# Fitting a nanobody to an ArsR-family regulator

The surface this nanobody covers is mostly helical, a band of hydrophobic side chains bordered by charged ones. It belongs to the target, a putative transcriptional regulator of the ArsR family. All structures and binding outcomes here are computed, not measured.

Target sequence: MVVDQLRRSLSDDETDRLFQALADATRRDIVARVTAGEYSVSGLAALYTMSFAAVQKHVAVLERASLVTKEKRGREQIVRGNHEGLQKARHLLDQLELIWRQRASRIADILAEDDERDLP

Starting nanobody: QVQLQESGGGLVQPGGSLRLSCAASGFTFSPIIMGWFRQAPGKEREFVAASIIPIGKTNYADSVKGRFTISTDNAKNTVYLQMNSLNSGDTAVYYCAALSVPRGGGGGGGFAFYWGQGTQVTVSS

Numbering is sequential along each chain, without an antibody scheme, and residues are the binder's unless marked as the target's. Each mutant is made from and compared with the template, the best design so far.

## CDR3 and CDR1 at the periphery

Does changing Ala112 to Gln, at a CDR3 position with no lasting target contact, compromise binding?

Prediction: No, it roughly matches the template. Gln112 finds no steady partner either, which probably explains the indifference. Ala112 stays.

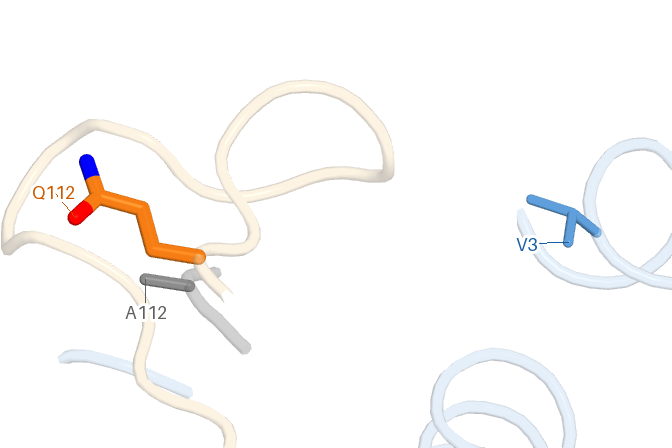
Ala112 to Gln near target Val3, with the old side chain gray, the new one orange and target residues blue. Dashes in these pictures mark polar contacts in a single prediction; a bond that most other predictions lack is treated as absent in the text.

Is it true that changing the same unengaged Ala112 to Gly gives poorer binding?

Prediction: No, binding is comparable, and the template stands. The pose shifts, but Gly112 remains unengaged, suggesting that this side chain matters little.

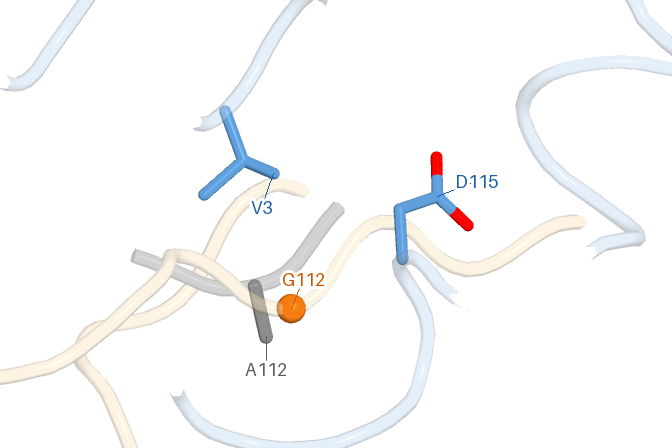
Ala112 to Gly, with target Val3 and Asp115.

In CDR1, the backbone of Ser30 hydrogen-bonds to target Arg28. Might Ser30 to Val make a weaker binder?

Prediction: Not weaker, just about equivalent, so Ser30 stays. Val30 rests against target Ala23 and Arg28, perhaps offsetting the loss of the hydrogen bond and some packing elsewhere.

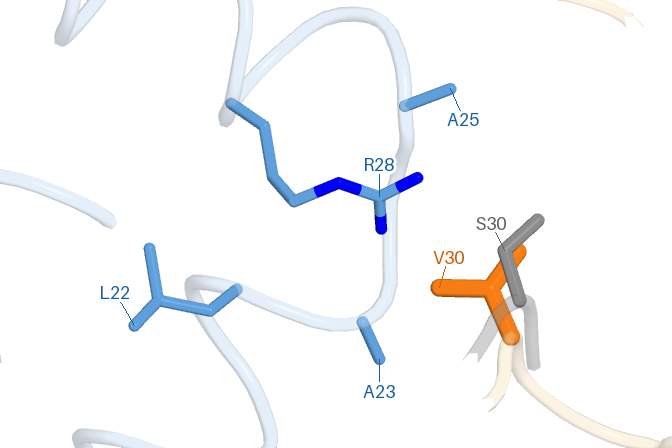
Ser30 to Val, with target Leu22, Ala23, Ala25 and Arg28.

## Around target Glu97, Ala23 and Trp100

Asn59 in CDR2 hydrogen-bonds to target Glu97. Does Asn59 to Gly compromise binding?

Prediction: Yes, it does, and Asn59 is kept. The mutant cannot be placed reliably on the target, so its contacts are unknown. Losing the hydrogen-bonding amide and loosening the backbone are both plausible causes.

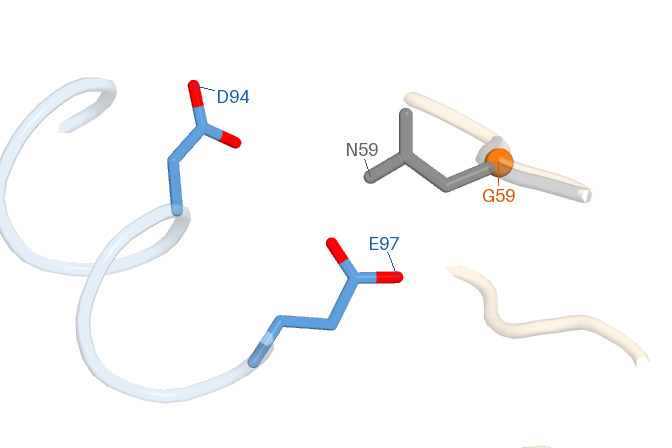
Asn59 to Gly, laid onto the template's pose, with target Asp94 and Glu97.

Phe29 in CDR1 lies against target Ala23. Would a colleague be justified in expecting poorer binding from Phe29 to Trp?

Prediction: No, binding is comparable, and Phe29 remains. Although the pose moves, Trp29 still meets target Ala23, so either ring seems to serve.

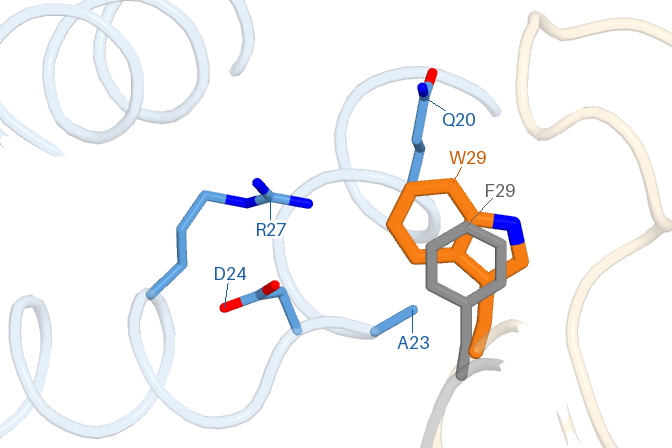
Phe29 to Trp, with target Gln20, Ala23, Asp24 and Arg27.

Phe113 in CDR3 contacts target Trp100 and Ile107. Might Phe113 to Gln weaken the binder?

Prediction: Not weaker; stronger, in fact, and this mutant becomes the template. Gln113 hydrogen-bonds to target Trp100. Tryptophan has polar groups as well as a greasy face, and a polar partner may suit this spot better than another ring.

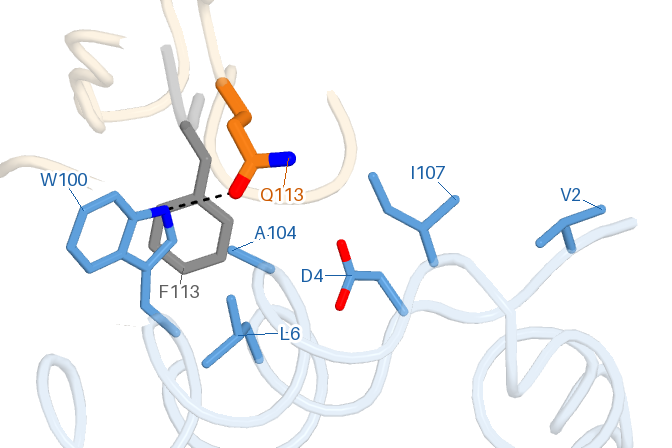
Phe113 to Gln, with target residues including Trp100, Ala104 and Ile107.

Ile33 in CDR1 nestles against target Leu96, Glu97 and Trp100. Does Ile33 to Trp compromise binding?

Prediction: Yes, severely, so Ile33 is retained. No trustworthy arrangement of the complex emerges. The likely problem is that an indole is too bulky for the space isoleucine fills.

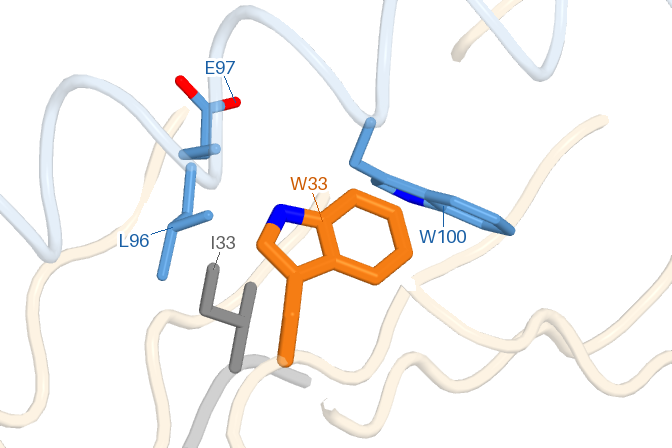
Ile33 to Trp, with target Leu96, Glu97 and Trp100.

## The target surface from Asp16 to Arg28

Ile32 in CDR1 only grazes target Phe19, Leu22, Leu93 and Leu96. Is it true that the Ile32 to Leu mutant binds more poorly?

Prediction: No, it binds far more strongly and becomes the template. Leu32 settles against target Phe19, Leu22 and Ala23, while the Pro31 backbone gains a hydrogen bond to target Arg28. Leucine is the same size as isoleucine but branches farther from the backbone, so the gain probably comes from shape.

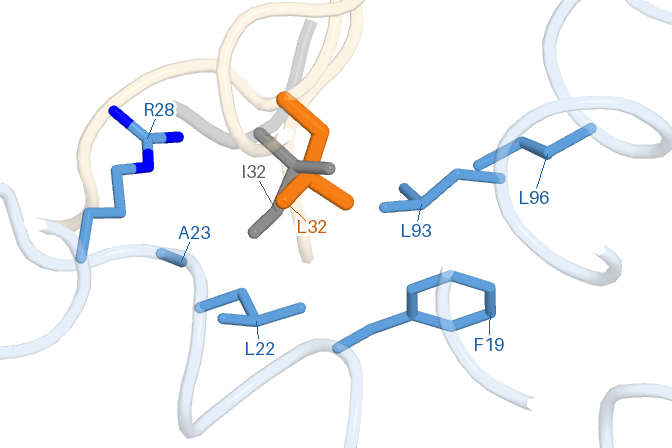
Ile32 to Leu, with target Phe19, Leu22, Ala23 and their neighbours.

Ser30 now shares a backbone-to-backbone hydrogen bond with target Ala23, and Pro54 in CDR2 touches target Leu22, Arg28 and Leu93. Might Ser30 to Asn together with Pro54 to Val weaken binding?

Prediction: Yes, this is a weaker binder, and neither change is kept. Asn30 preserves the backbone bond and adds a hydrogen bond to the backbone of target Ala25. Val54 keeps proline's partners, but Ile55 loses target Arg90. That loss may matter, though neither change can be blamed alone.

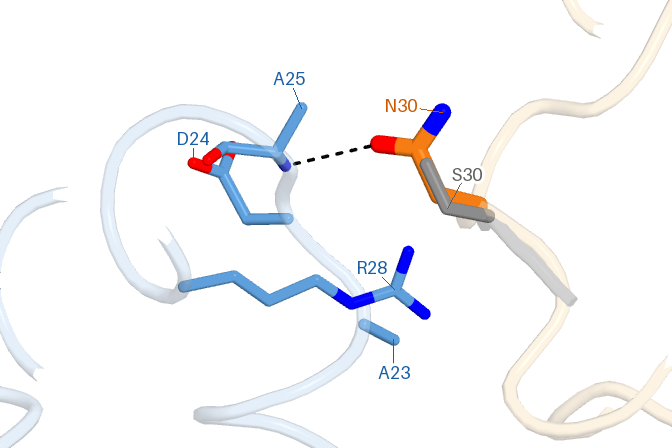
Ser30 to Asn, with target Ala23, Asp24, Ala25 and Arg28.

Gly108 in CDR3 brushes target Asp16. Does Gly108 to Arg compromise binding?

Prediction: No, it about matches the template, which stands. Arg108 only skims target Arg7, and Pro31 loses its bond to target Arg28. With no salt bridge formed, the added charge appears to contribute little.

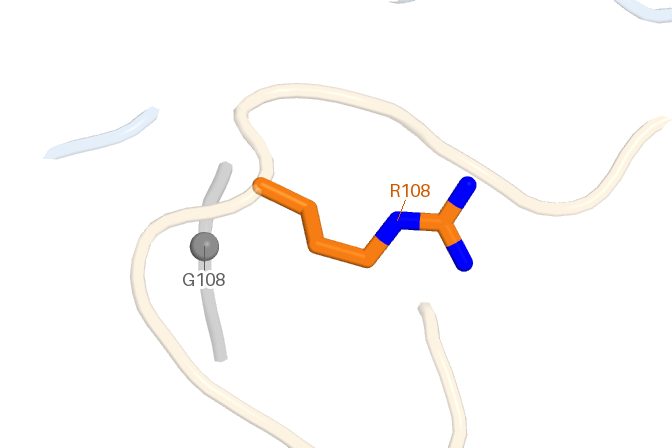
Gly108 to Arg, with no target residue close enough to draw.

Leu32 sits against target Phe19, Leu22 and Ala23. Would a colleague be justified in expecting poorer binding from Leu32 to Tyr?

Prediction: Yes, binding is far poorer, and Leu32 stays. Tyr32 keeps those partners and hydrogen-bonds to the backbone of target Phe19. Elsewhere, Phe111 gains target Leu10 and Val101 loses target Gln20. These contacts hardly explain so large a drop, though a big ring with a polar tip may strain the fit.

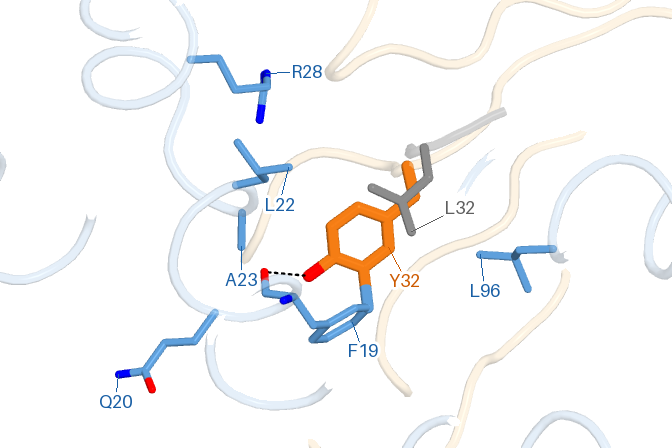
Leu32 to Tyr, with target residues including Phe19, Gln20, Leu22 and Ala23.

Arg103 in CDR3 has no consistent partner on the target. Might Arg103 to Phe make a weaker binder?

Prediction: Not weaker, just about equivalent, and Arg103 remains. Phe103 is equally unattached, which is probably why trading a charge for a ring does little.

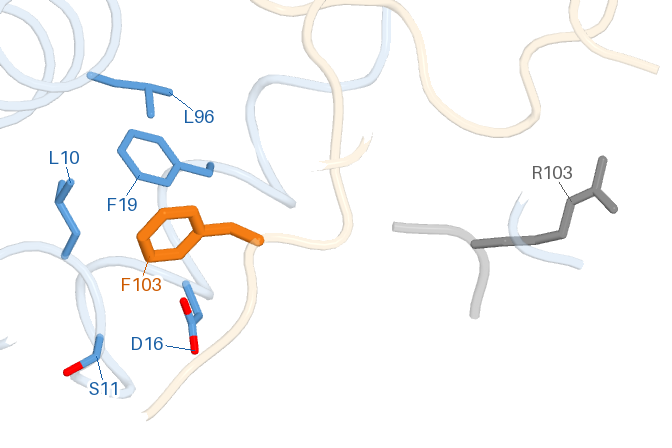
Arg103 to Phe, with the template laid onto the new pose, near target Leu10, Asp16 and Phe19.

In CDR3, Leu99 touches target Leu96 and Trp100, while Val101 touches target Phe19 and Gln20. Does combining Leu99 to Val with Val101 to Thr compromise binding?

Prediction: No, it roughly matches the template, and neither change is adopted. Val99 retains only target Trp100, Thr101 retains only target Phe19, and some CDR1 contacts lapse. The contacts do not explain the tolerance, unless the surviving aromatic partners matter most.

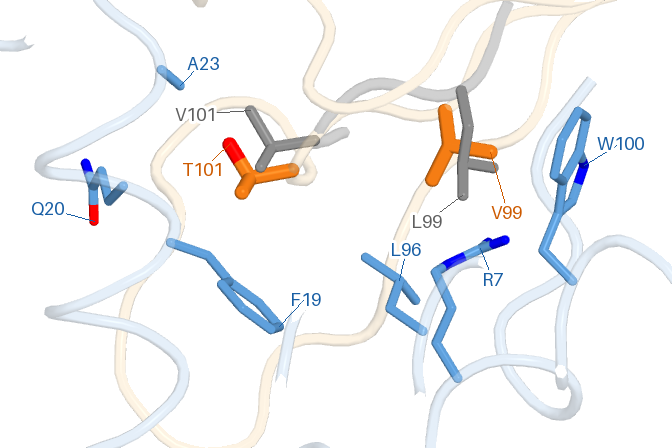
Leu99 to Val and Val101 to Thr, with target Phe19, Gln20, Leu96 and Trp100.

Ser30 bonds through its backbone to target Ala23. Is it true that the Ser30 to Arg mutant binds more poorly?

Prediction: Yes, far more poorly, so Ser30 stays. Arg30 lies against target Ala25 and brings its positive charge close to target Arg28. Pro31 loses its bond to that arginine, and Leu32 parts from target Leu22. Repulsion is the likely cause, since uncharged valine is tolerated here in the starting design.

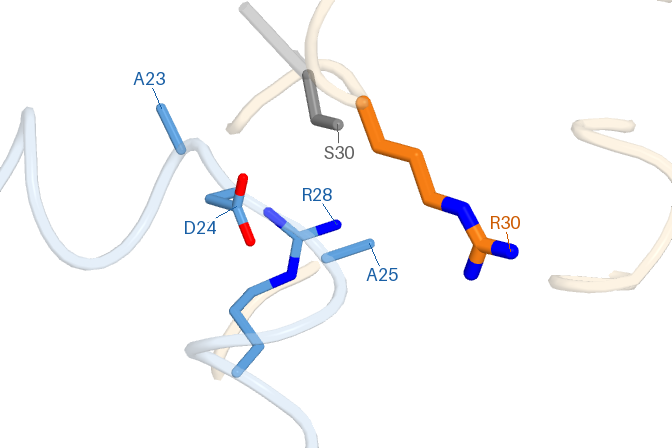
Ser30 to Arg, with target Ala23, Asp24, Ala25 and Arg28.

## Around target Leu86, Leu93 and Leu96

Pro54 meets target Leu22, Arg28 and Leu93, while Ser100 in CDR3 has no stable contact. Might Pro54 to Phe together with Ser100 to Thr weaken binding?

Prediction: Not weaker but stronger, and both changes enter the template. Phe54 keeps proline's partners and also reaches target Val31 and Leu86, whereas Thr100 merely brushes target Ala23. Fuller hydrophobic packing is a plausible reason, but this mutant cannot separate the changes.

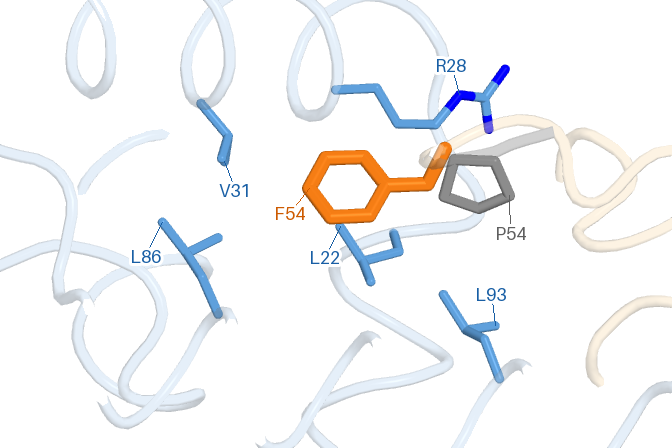
Pro54 to Phe, with target Leu22, Arg28, Val31, Leu86 and Leu93.

Phe54 now spans target Leu22, Arg28, Val31, Leu86 and Leu93. Is it true that Phe54 to Ile gives poorer binding?

Prediction: Yes, far poorer, and Phe54 is kept. Ile54 falls short of target Val31 and Leu86, and Phe29, Leu32 and Ile53 also lose contacts. With Thr100 unchanged, this isolates position 54 and suggests that hydrophobicity is insufficient without the ring's reach.

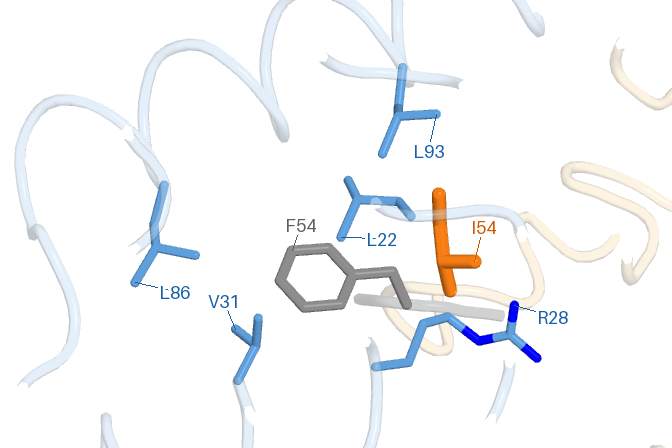
Phe54 to Ile, with target Leu22, Arg28, Val31, Leu86 and Leu93.

Phe111 in CDR3 leans on target Phe19 and Leu96. Does Phe111 to Glu compromise binding?

Prediction: Yes, greatly, so Phe111 remains. Glu111 holds no lasting contact, and Ile53 loses target Arg28. A carboxylate is costly to bury and probably cannot replace a ring on this nonpolar patch.

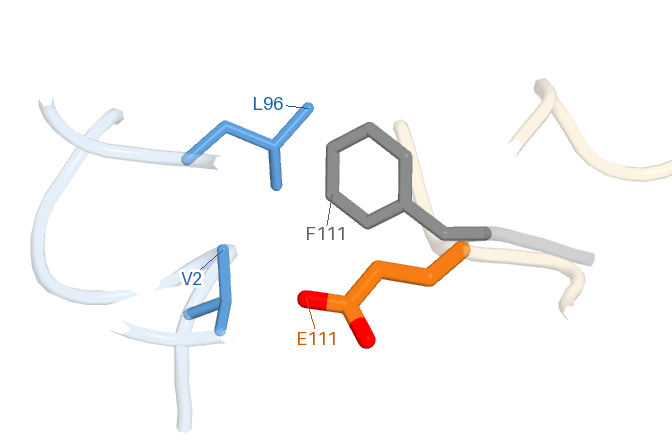
Phe111 to Glu, with the template laid onto the new pose, near target Val2 and Leu96.

## The whole interface

The best design carries Ile32 to Leu, Pro54 to Phe, Ser100 to Thr and Phe113 to Gln. It is predicted to bind far better than the starting nanobody, with a confidently modelled interface.

Final nanobody: QVQLQESGGGLVQPGGSLRLSCAASGFTFSPLIMGWFRQAPGKEREFVAASIIFIGKTNYADSVKGRFTISTDNAKNTVYLQMNSLNSGDTAVYYCAALTVPRGGGGGGGFAQYWGQGTQVTVSS

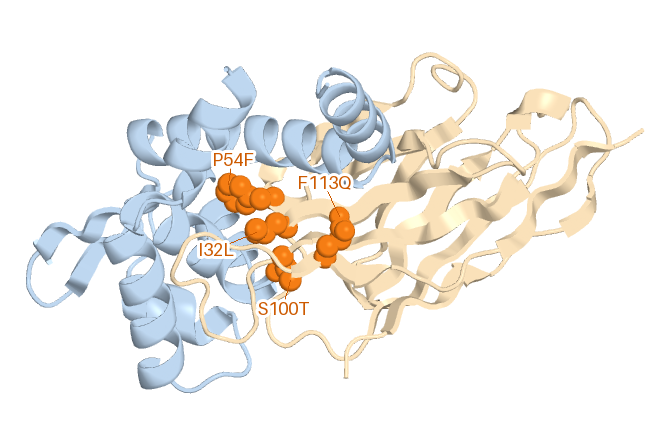
The final complex, with the target pale blue, the binder pale orange and side chains that differ from the start as orange spheres.

The predictions favor hydrophobic side chains matched closely to the available space. That means leucine at 32 against target Phe19, Leu22 and Ala23, and compact isoleucine at 33 against target Leu96 and Trp100. It also means phenylalanine at 54, reaching target Val31 and Leu86, and at 111, covering target Phe19 and Leu96.

Around this core they favor hydrogen-bonding amides: Asn59 for target Glu97 and Gln113 for target Trp100. The modelled interface also includes a salt bridge from Lys57 to target Asp94 and framework packing by Phe37, Phe47 and Trp115, though no mutant tests these. Positions 103, 108 and 112 make little contact and appear indifferent to the changes tried.

The predictions argue against large rings at 32 and 33, short branched side chains at 54, glycine at 59, negative charge at 111, and positive charge at 30, beside target Arg28. An extra hydrogen bond is no guarantee of better predicted binding when the side chain's shape does not suit the site.